Side-chain substitutions in a minibinder against a Streptosporangiales PH domain-containing protein

The target sequence, which may be one domain of the full protein: MDTPGEERWLSALRDRAAGLAFPEWQPRDDDWTSLHTSFDEEGAPLTEVAVYRGHERIHFRRYTGEDLTAFWIRLVNQISE

The starting binder, 84 residues long: AREENERIVRETEAKLEELEKFYEKARKGTKKDLQDAYIEIINYIAKLLFILDDTSSEALKEFQKEYIAKFWAAIIMTIALLLQ

The predicted pose of the binder on its target:
Amino acid sequence: MDTPGEERWLSALRDRAAGLAFPEWQPRDDDWTSLHTSFDEEGAPLTEVAVYRGHERIHFRRYTGEDLTAFWIRLVNQISE
Amino acid sequence: AREENERIVRETEAKLEELEKFYEKARKGTKKDLQDAYIEIINYIAKLLFILDDTSSEALKEFQKEYIAKFWAAIIMTIALLLQ
């Protein structure tokens, strides 16, 4: 049986996305991040980035349209620097 | 360079070839094909980021940064196609 998906690799993307989305975030040991990619009713992509502290969502942002494009550009440029 | 680094490089090159074929199909296919391409590219970028964070090989780091930029262009094109 192969690994249950690519979950370990997704953490690198999740953490970077959260740091970019929430520059005011001061991470604590018990914080965790989420990145959810989906499509709206018209089939257009959207991405939701969140930070949780325990069960409380302390940061949240939804990226759609040109904001999503800009988010990806910023993320990749951050890695390339 | 260990055999693992050489394997990672070959796998990354093969994946880029696969994505180029997938992208060409997506441009000519349905909206579902474009959505599948978008997810696949995101998943592979996550893999490259993990490898970049995990490796101590400076040569592999530079290789991965170069290839992440190439996948970036594919993401932008795919989003543009999905929004039209």

The site is largely hydrophobic. Target helices supply W9, L10 and L13, flanked by R8 and R16, along with L68, T69, W72, I73, V76 and I79. Target strands add T37, F39, G43 and P45. The binder lays its second and third helices across this surface, and its D53 forms a salt bridge with target R16.

Nothing here is measured in a lab: the structures and the effects are all computed predictions. Each variant is made from the best design so far, called the reference, and compared with it.

1. L83I changes a leucine at the end of binder helix 3 that touches target G65. Given this substitution, binding is expected to be about the same, so the starting design remains the reference. Isoleucine touches G65 too, which suggests that this edge of the interface is indifferent to where the side chain branches.

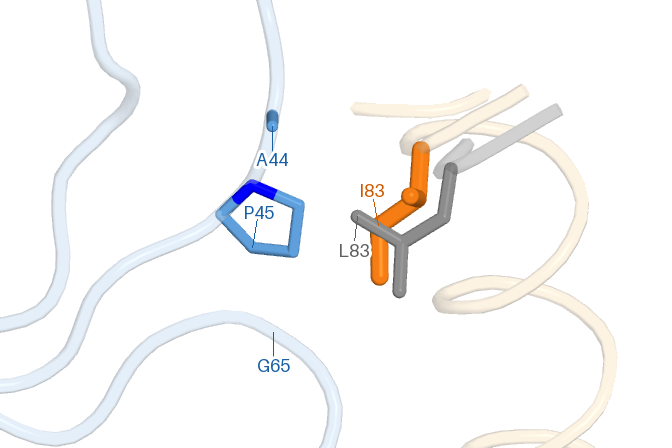
L83I near target A44, P45 and G65, with the old side chain in gray, the new one in orange and target residues in blue. These views use one predicted model apiece and draw its polar contacts as dashes; a bond that most other predictions lack is treated as absent in the text.

2. W72V replaces a helix 3 tryptophan that lies against the target's own W72, plus target I73 and V76. Introduced into the binder, it gives a large improvement in predicted affinity, and this variant becomes the reference. Valine still meets target W72 and V76, and binder I45 now reaches target W72 as well, although binder K31, L49 and L83 lose some packing. The bulky indole probably props the surfaces apart, while a small hydrophobic side chain lets both helices settle around the target tryptophan.

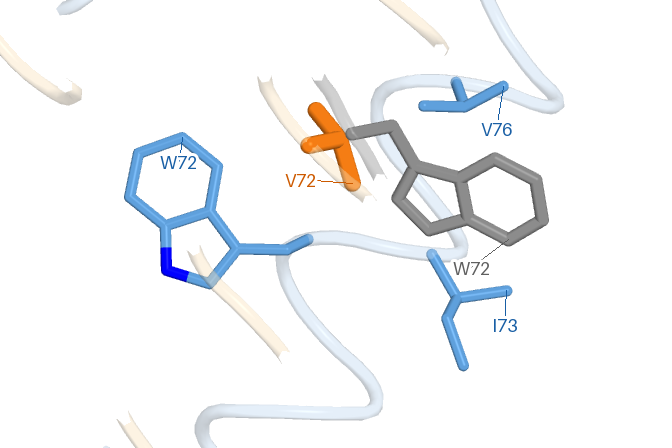
Binder W72V with target W72, I73 and V76.

3. I68F puts an aromatic ring in place of a helix 3 isoleucine that rests on target I79. The predicted result is a large loss of affinity, and I68 stays. Phenylalanine still touches target I79, while binder L49 gains target I79 and binder K65 gains target S80. These contacts do not explain the loss, though the rigid ring may fit less comfortably than an aliphatic chain.

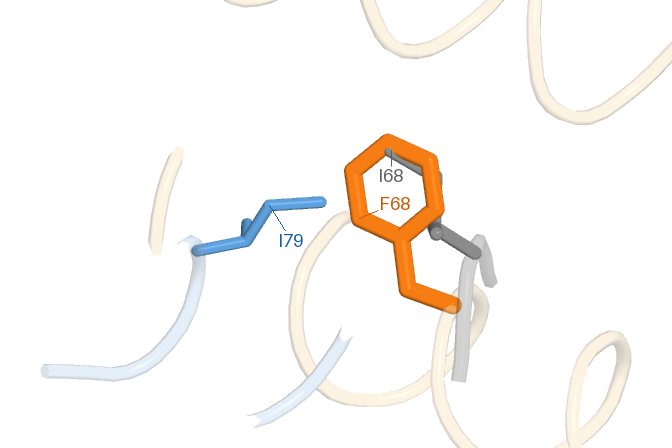
I68F beside target I79.

4. Q35W alters a helix 2 glutamine that packs against target F39 and hydrogen bonds to the backbone of target G43. Modelled binding falls far below the reference, and the variant is dropped. The binder can no longer be placed reliably on the target, so there are no new contacts to interpret. An indole may be too large for the space beside the target strands.

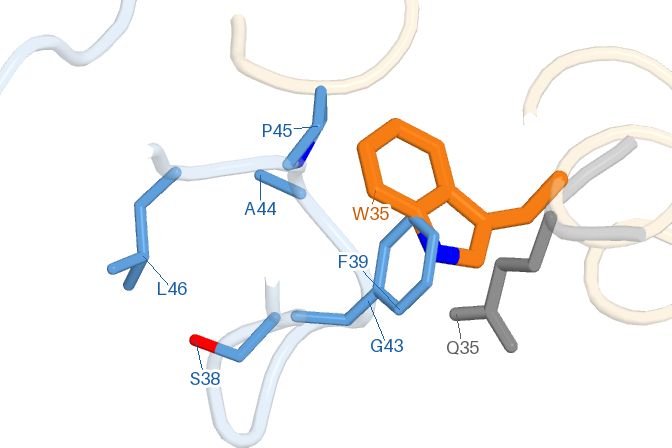
Q35W laid onto the reference pose, with target S38, F39, G43, A44, P45 and L46.

5. I39V shortens a helix 2 isoleucine that touches target T37 and F39. For this variant, predicted binding is essentially unchanged, and the reference keeps I39. Valine holds on to F39 but no longer reaches T37, so that contact apparently contributes little.

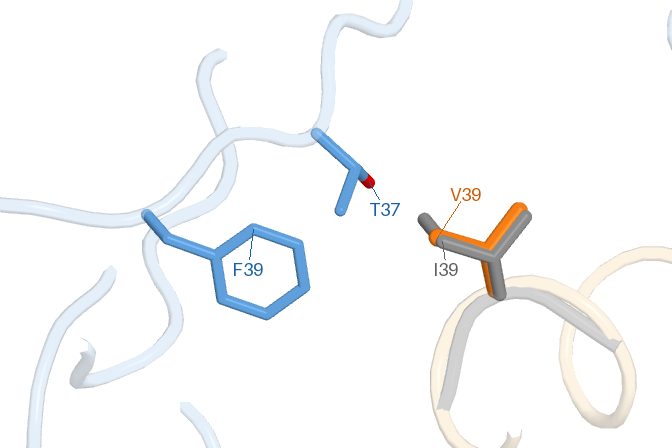
I39V with target T37 and F39.

6. I75P places proline in helix 3, where isoleucine leans on target W72. With this substitution, binding is expected to be greatly diminished, and it is not kept. Proline makes no consistent target contact and the binder shifts: its V72 leaves target W72, and its I76 moves from target T69 and I73 onto that tryptophan. Proline lacks the backbone NH needed for helical hydrogen bonding, so it probably distorts the helix as well as removing a hydrophobic contact.

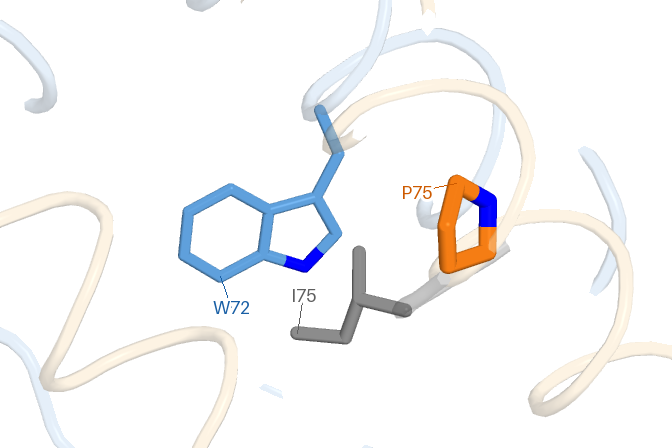
I75P beside target W72.

7. Q35Y returns to the glutamine that meets target F39 and the G43 backbone. In the binder, tyrosine severely compromises predicted affinity, so Q35 stays. Again no trustworthy arrangement of the complex emerges. With tyrosine and tryptophan behaving alike, a bulky, rigid ring looks like the problem.

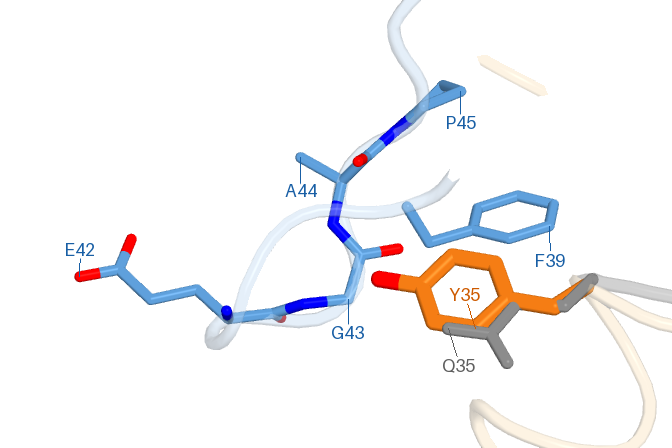
Q35Y laid onto the reference pose, with target F39, E42, G43, A44 and P45.

8. I75Q swaps the isoleucine on target W72 for a polar residue that is comfortable in helices. The prediction is a large affinity loss, and I75 is retained. Glutamine still touches the tryptophan, and binder K31 and L49 regain target G43 and I79, respectively. Helix breaking is an unlikely cause here, so the position seems to need a nonpolar surface. Burying an amide without hydrogen-bond partners is generally costly.

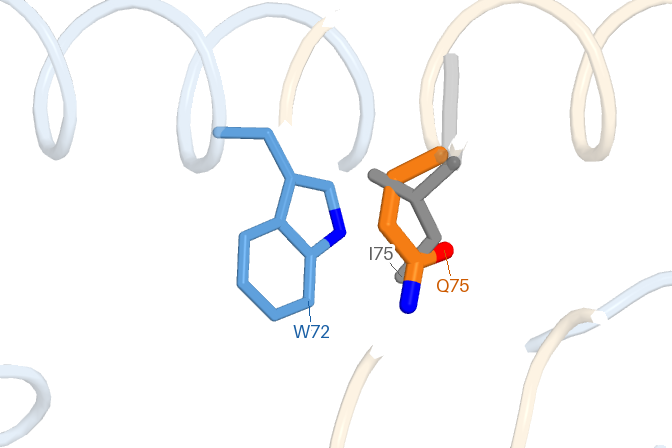
I75Q beside target W72.

9. A74L enlarges a helix 3 alanine that has no lasting contact with the target. Computed binding improves on the reference, and A74L is carried forward with W72V. Leucine does not engage the target either, but binder K31 recovers its packing against target G43, and binder L83 against target G65. The benefit is presumably indirect, perhaps from better packing within the binder that steadies the interface helices.

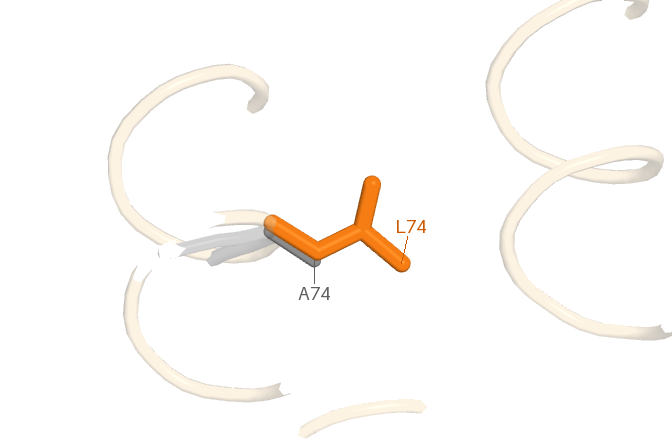
A74L, with no target residue close enough to be drawn.

10. K15F replaces a helix 1 lysine that also lacks a regular target partner. For this variant, binding is predicted to deteriorate, and K15 stays. Phenylalanine finds no partner, yet contacts move elsewhere: binder Y38 gains a hydrogen bond to target W72 and binder I39 and L49 add packing, while binder K31, L52 and L83 lose some. The ring may alter how the binder's helices sit together, but the contacts give no clear cause.

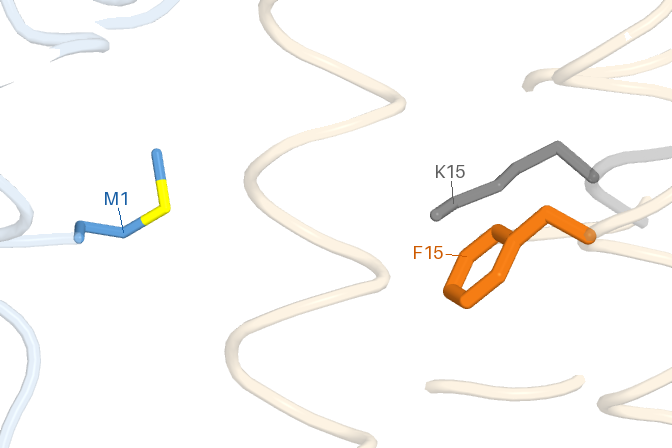
K15F with target M1.

11. K65R changes a helix 3 lysine that, in the current reference, touches target I79. Given arginine, binding is expected to be about unaltered, so the reference stands. Arginine preserves the packing and adds a hydrogen bond to the backbone of target I79. At the rim of a site, such a bond may do little more than replace one to water.

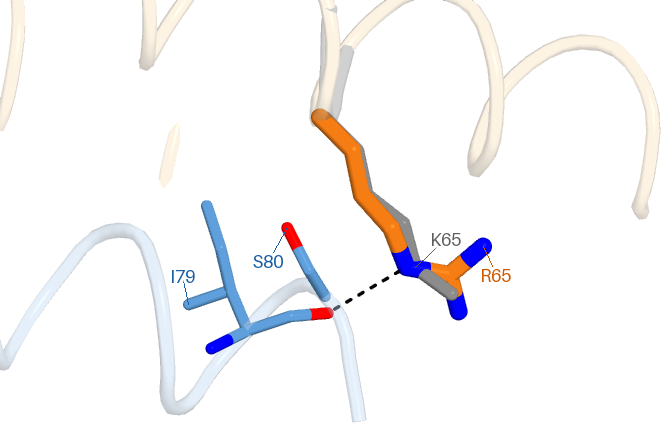
K65R with target I79 and S80.

12. Q35M exchanges the glutamine at target F39 and G43 for a nonpolar chain of similar length. Predicted affinity is conserved, and the substitution is not carried forward. Methionine lies against F39 without the hydrogen bond to G43, and binder L83 picks up target A44. Taken with the aromatic variants, this suggests that a slim, flexible shape matters more here than the hydrogen bond.

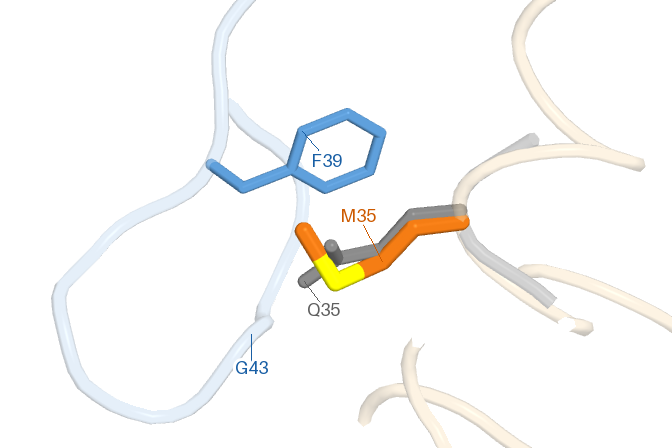
Q35M with target F39 and G43.

13. A46T adds a branched, polar side chain where a helix 2 alanine nestles among target W9, L10 and L13. Predicted affinity drops sharply, and A46 stays. Threonine keeps L13 but trades W9 and L10 for target W72. Nearby, binder L49 moves from target L13 and R16 to target V76 and I79, and binder L52 loses target I79. The approach is probably so close that extra bulk displaces this part of the helix, and threonine's weaker helix preference may add to the cost.

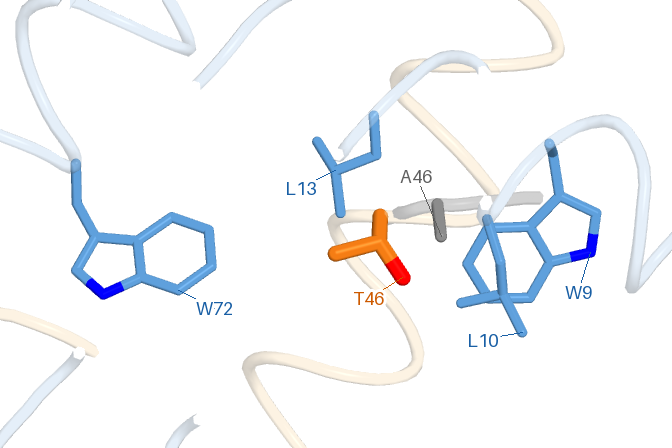
A46T with target W9, L10, L13 and W72.

14. K31R replaces a helix 2 lysine that hydrogen bonds to the backbone of target E42 and touches target G43. Modelled binding persists at about the same level, and K31 remains. Arginine keeps the hydrogen bond and gives up the G43 packing, which seems to be of little consequence.

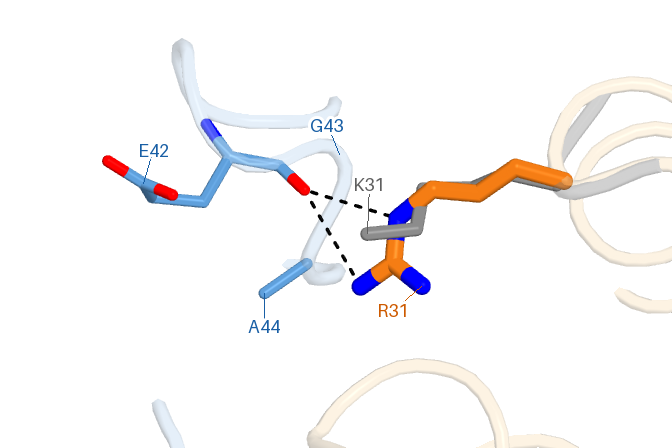
K31R with target E42, G43 and A44.

15. I42H puts histidine in the middle of helix 2, where isoleucine touches only target W72. With this substitution, binding is expected to improve, and the variant becomes the reference. Histidine retains W72, extends to target L13 and T37, and hydrogen bonds to T37. Binder Y38 gains packing against target L68 and a hydrogen bond to target W72, which binder I76 now touches too. The imidazole probably suits this spot because it offers a flat face to hydrophobic neighbours and a polar nitrogen to the threonine.

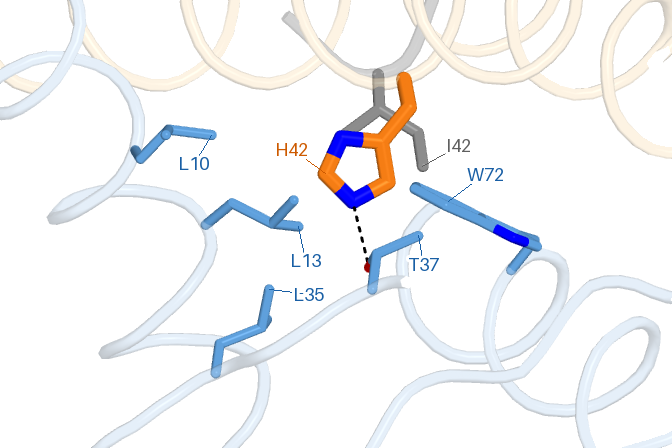
I42H with target L10, L13, L35, T37 and W72.

16. I68L replaces the isoleucine on target I79 with its isomer. Predicted affinity holds roughly level, so I68 is kept. Leucine touches target V76 as well as I79, binder L49 also gains target I79, and binder Y38 loses target L68. Set beside the phenylalanine variant, this suggests that the position accepts either aliphatic shape more readily than a ring.

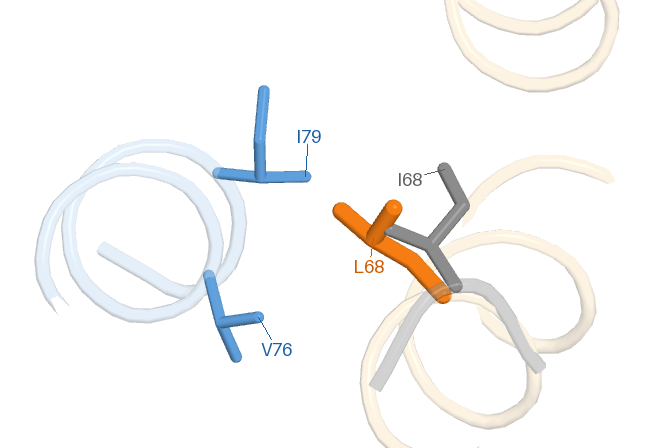
I68L with target V76 and I79.

17. K31D reverses the charge of the lysine that meets the target E42 backbone and G43. The predicted affinity is on a par with the reference, which stays as it is. Aspartate makes no persistent target contact. Since losing both interactions costs nothing evident, this position probably contributes little.

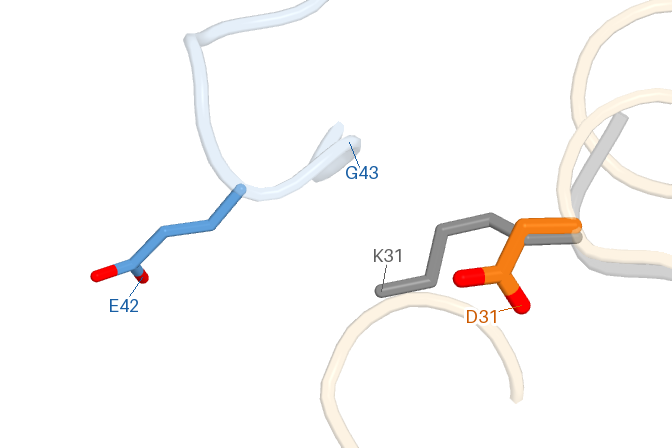
K31D with target E42 and G43.

The best design overall carries W72V, A74L and I42H. Its interface is modelled with confidence, and it is predicted to bind far better than the starting binder.

Its sequence: AREENERIVRETEAKLEELEKFYEKARKGTKKDLQDAYIEIHNYIAKLLFILDDTSSEALKEFQKEYIAKFVALIIMTIALLLQ

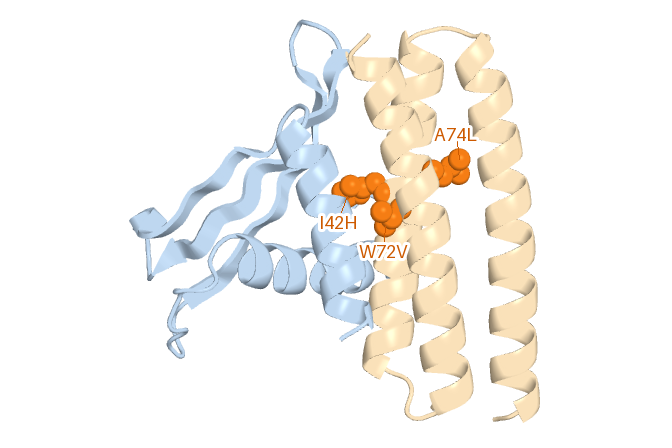
The whole final complex, with the target in pale blue, the binder in pale orange and the substituted side chains H42, V72 and L74 as orange spheres.

The predictions favor a binder that fits closely around target W72, using binder Y38, H42, I45, V72, I75 and I76. Among those varied, binder position 72 does much better with compact valine than with tryptophan, position 75 wants a hydrophobic residue that keeps the helix intact, and position 42 benefits from a histidine that both packs and hydrogen bonds to target T37. Further out, they favor a small alanine at binder 46, a slender chain such as glutamine or methionine at 35, and isoleucine or leucine at 68. Leucine at binder 74 appears to help without a direct contact. Binder F50 against target R8 and W9, and the salt bridge from binder D53 to target R16, appear in both the starting and final models but are untested.

Binder positions 31, 39, 65 and 83 tolerate the substitutions tried, and a hydrogen bond added or lost at the rim makes little predicted difference. The changes to avoid in the binder are aromatic rings at 35 and 68, threonine at 46, proline or glutamine at 75, and phenylalanine at 15.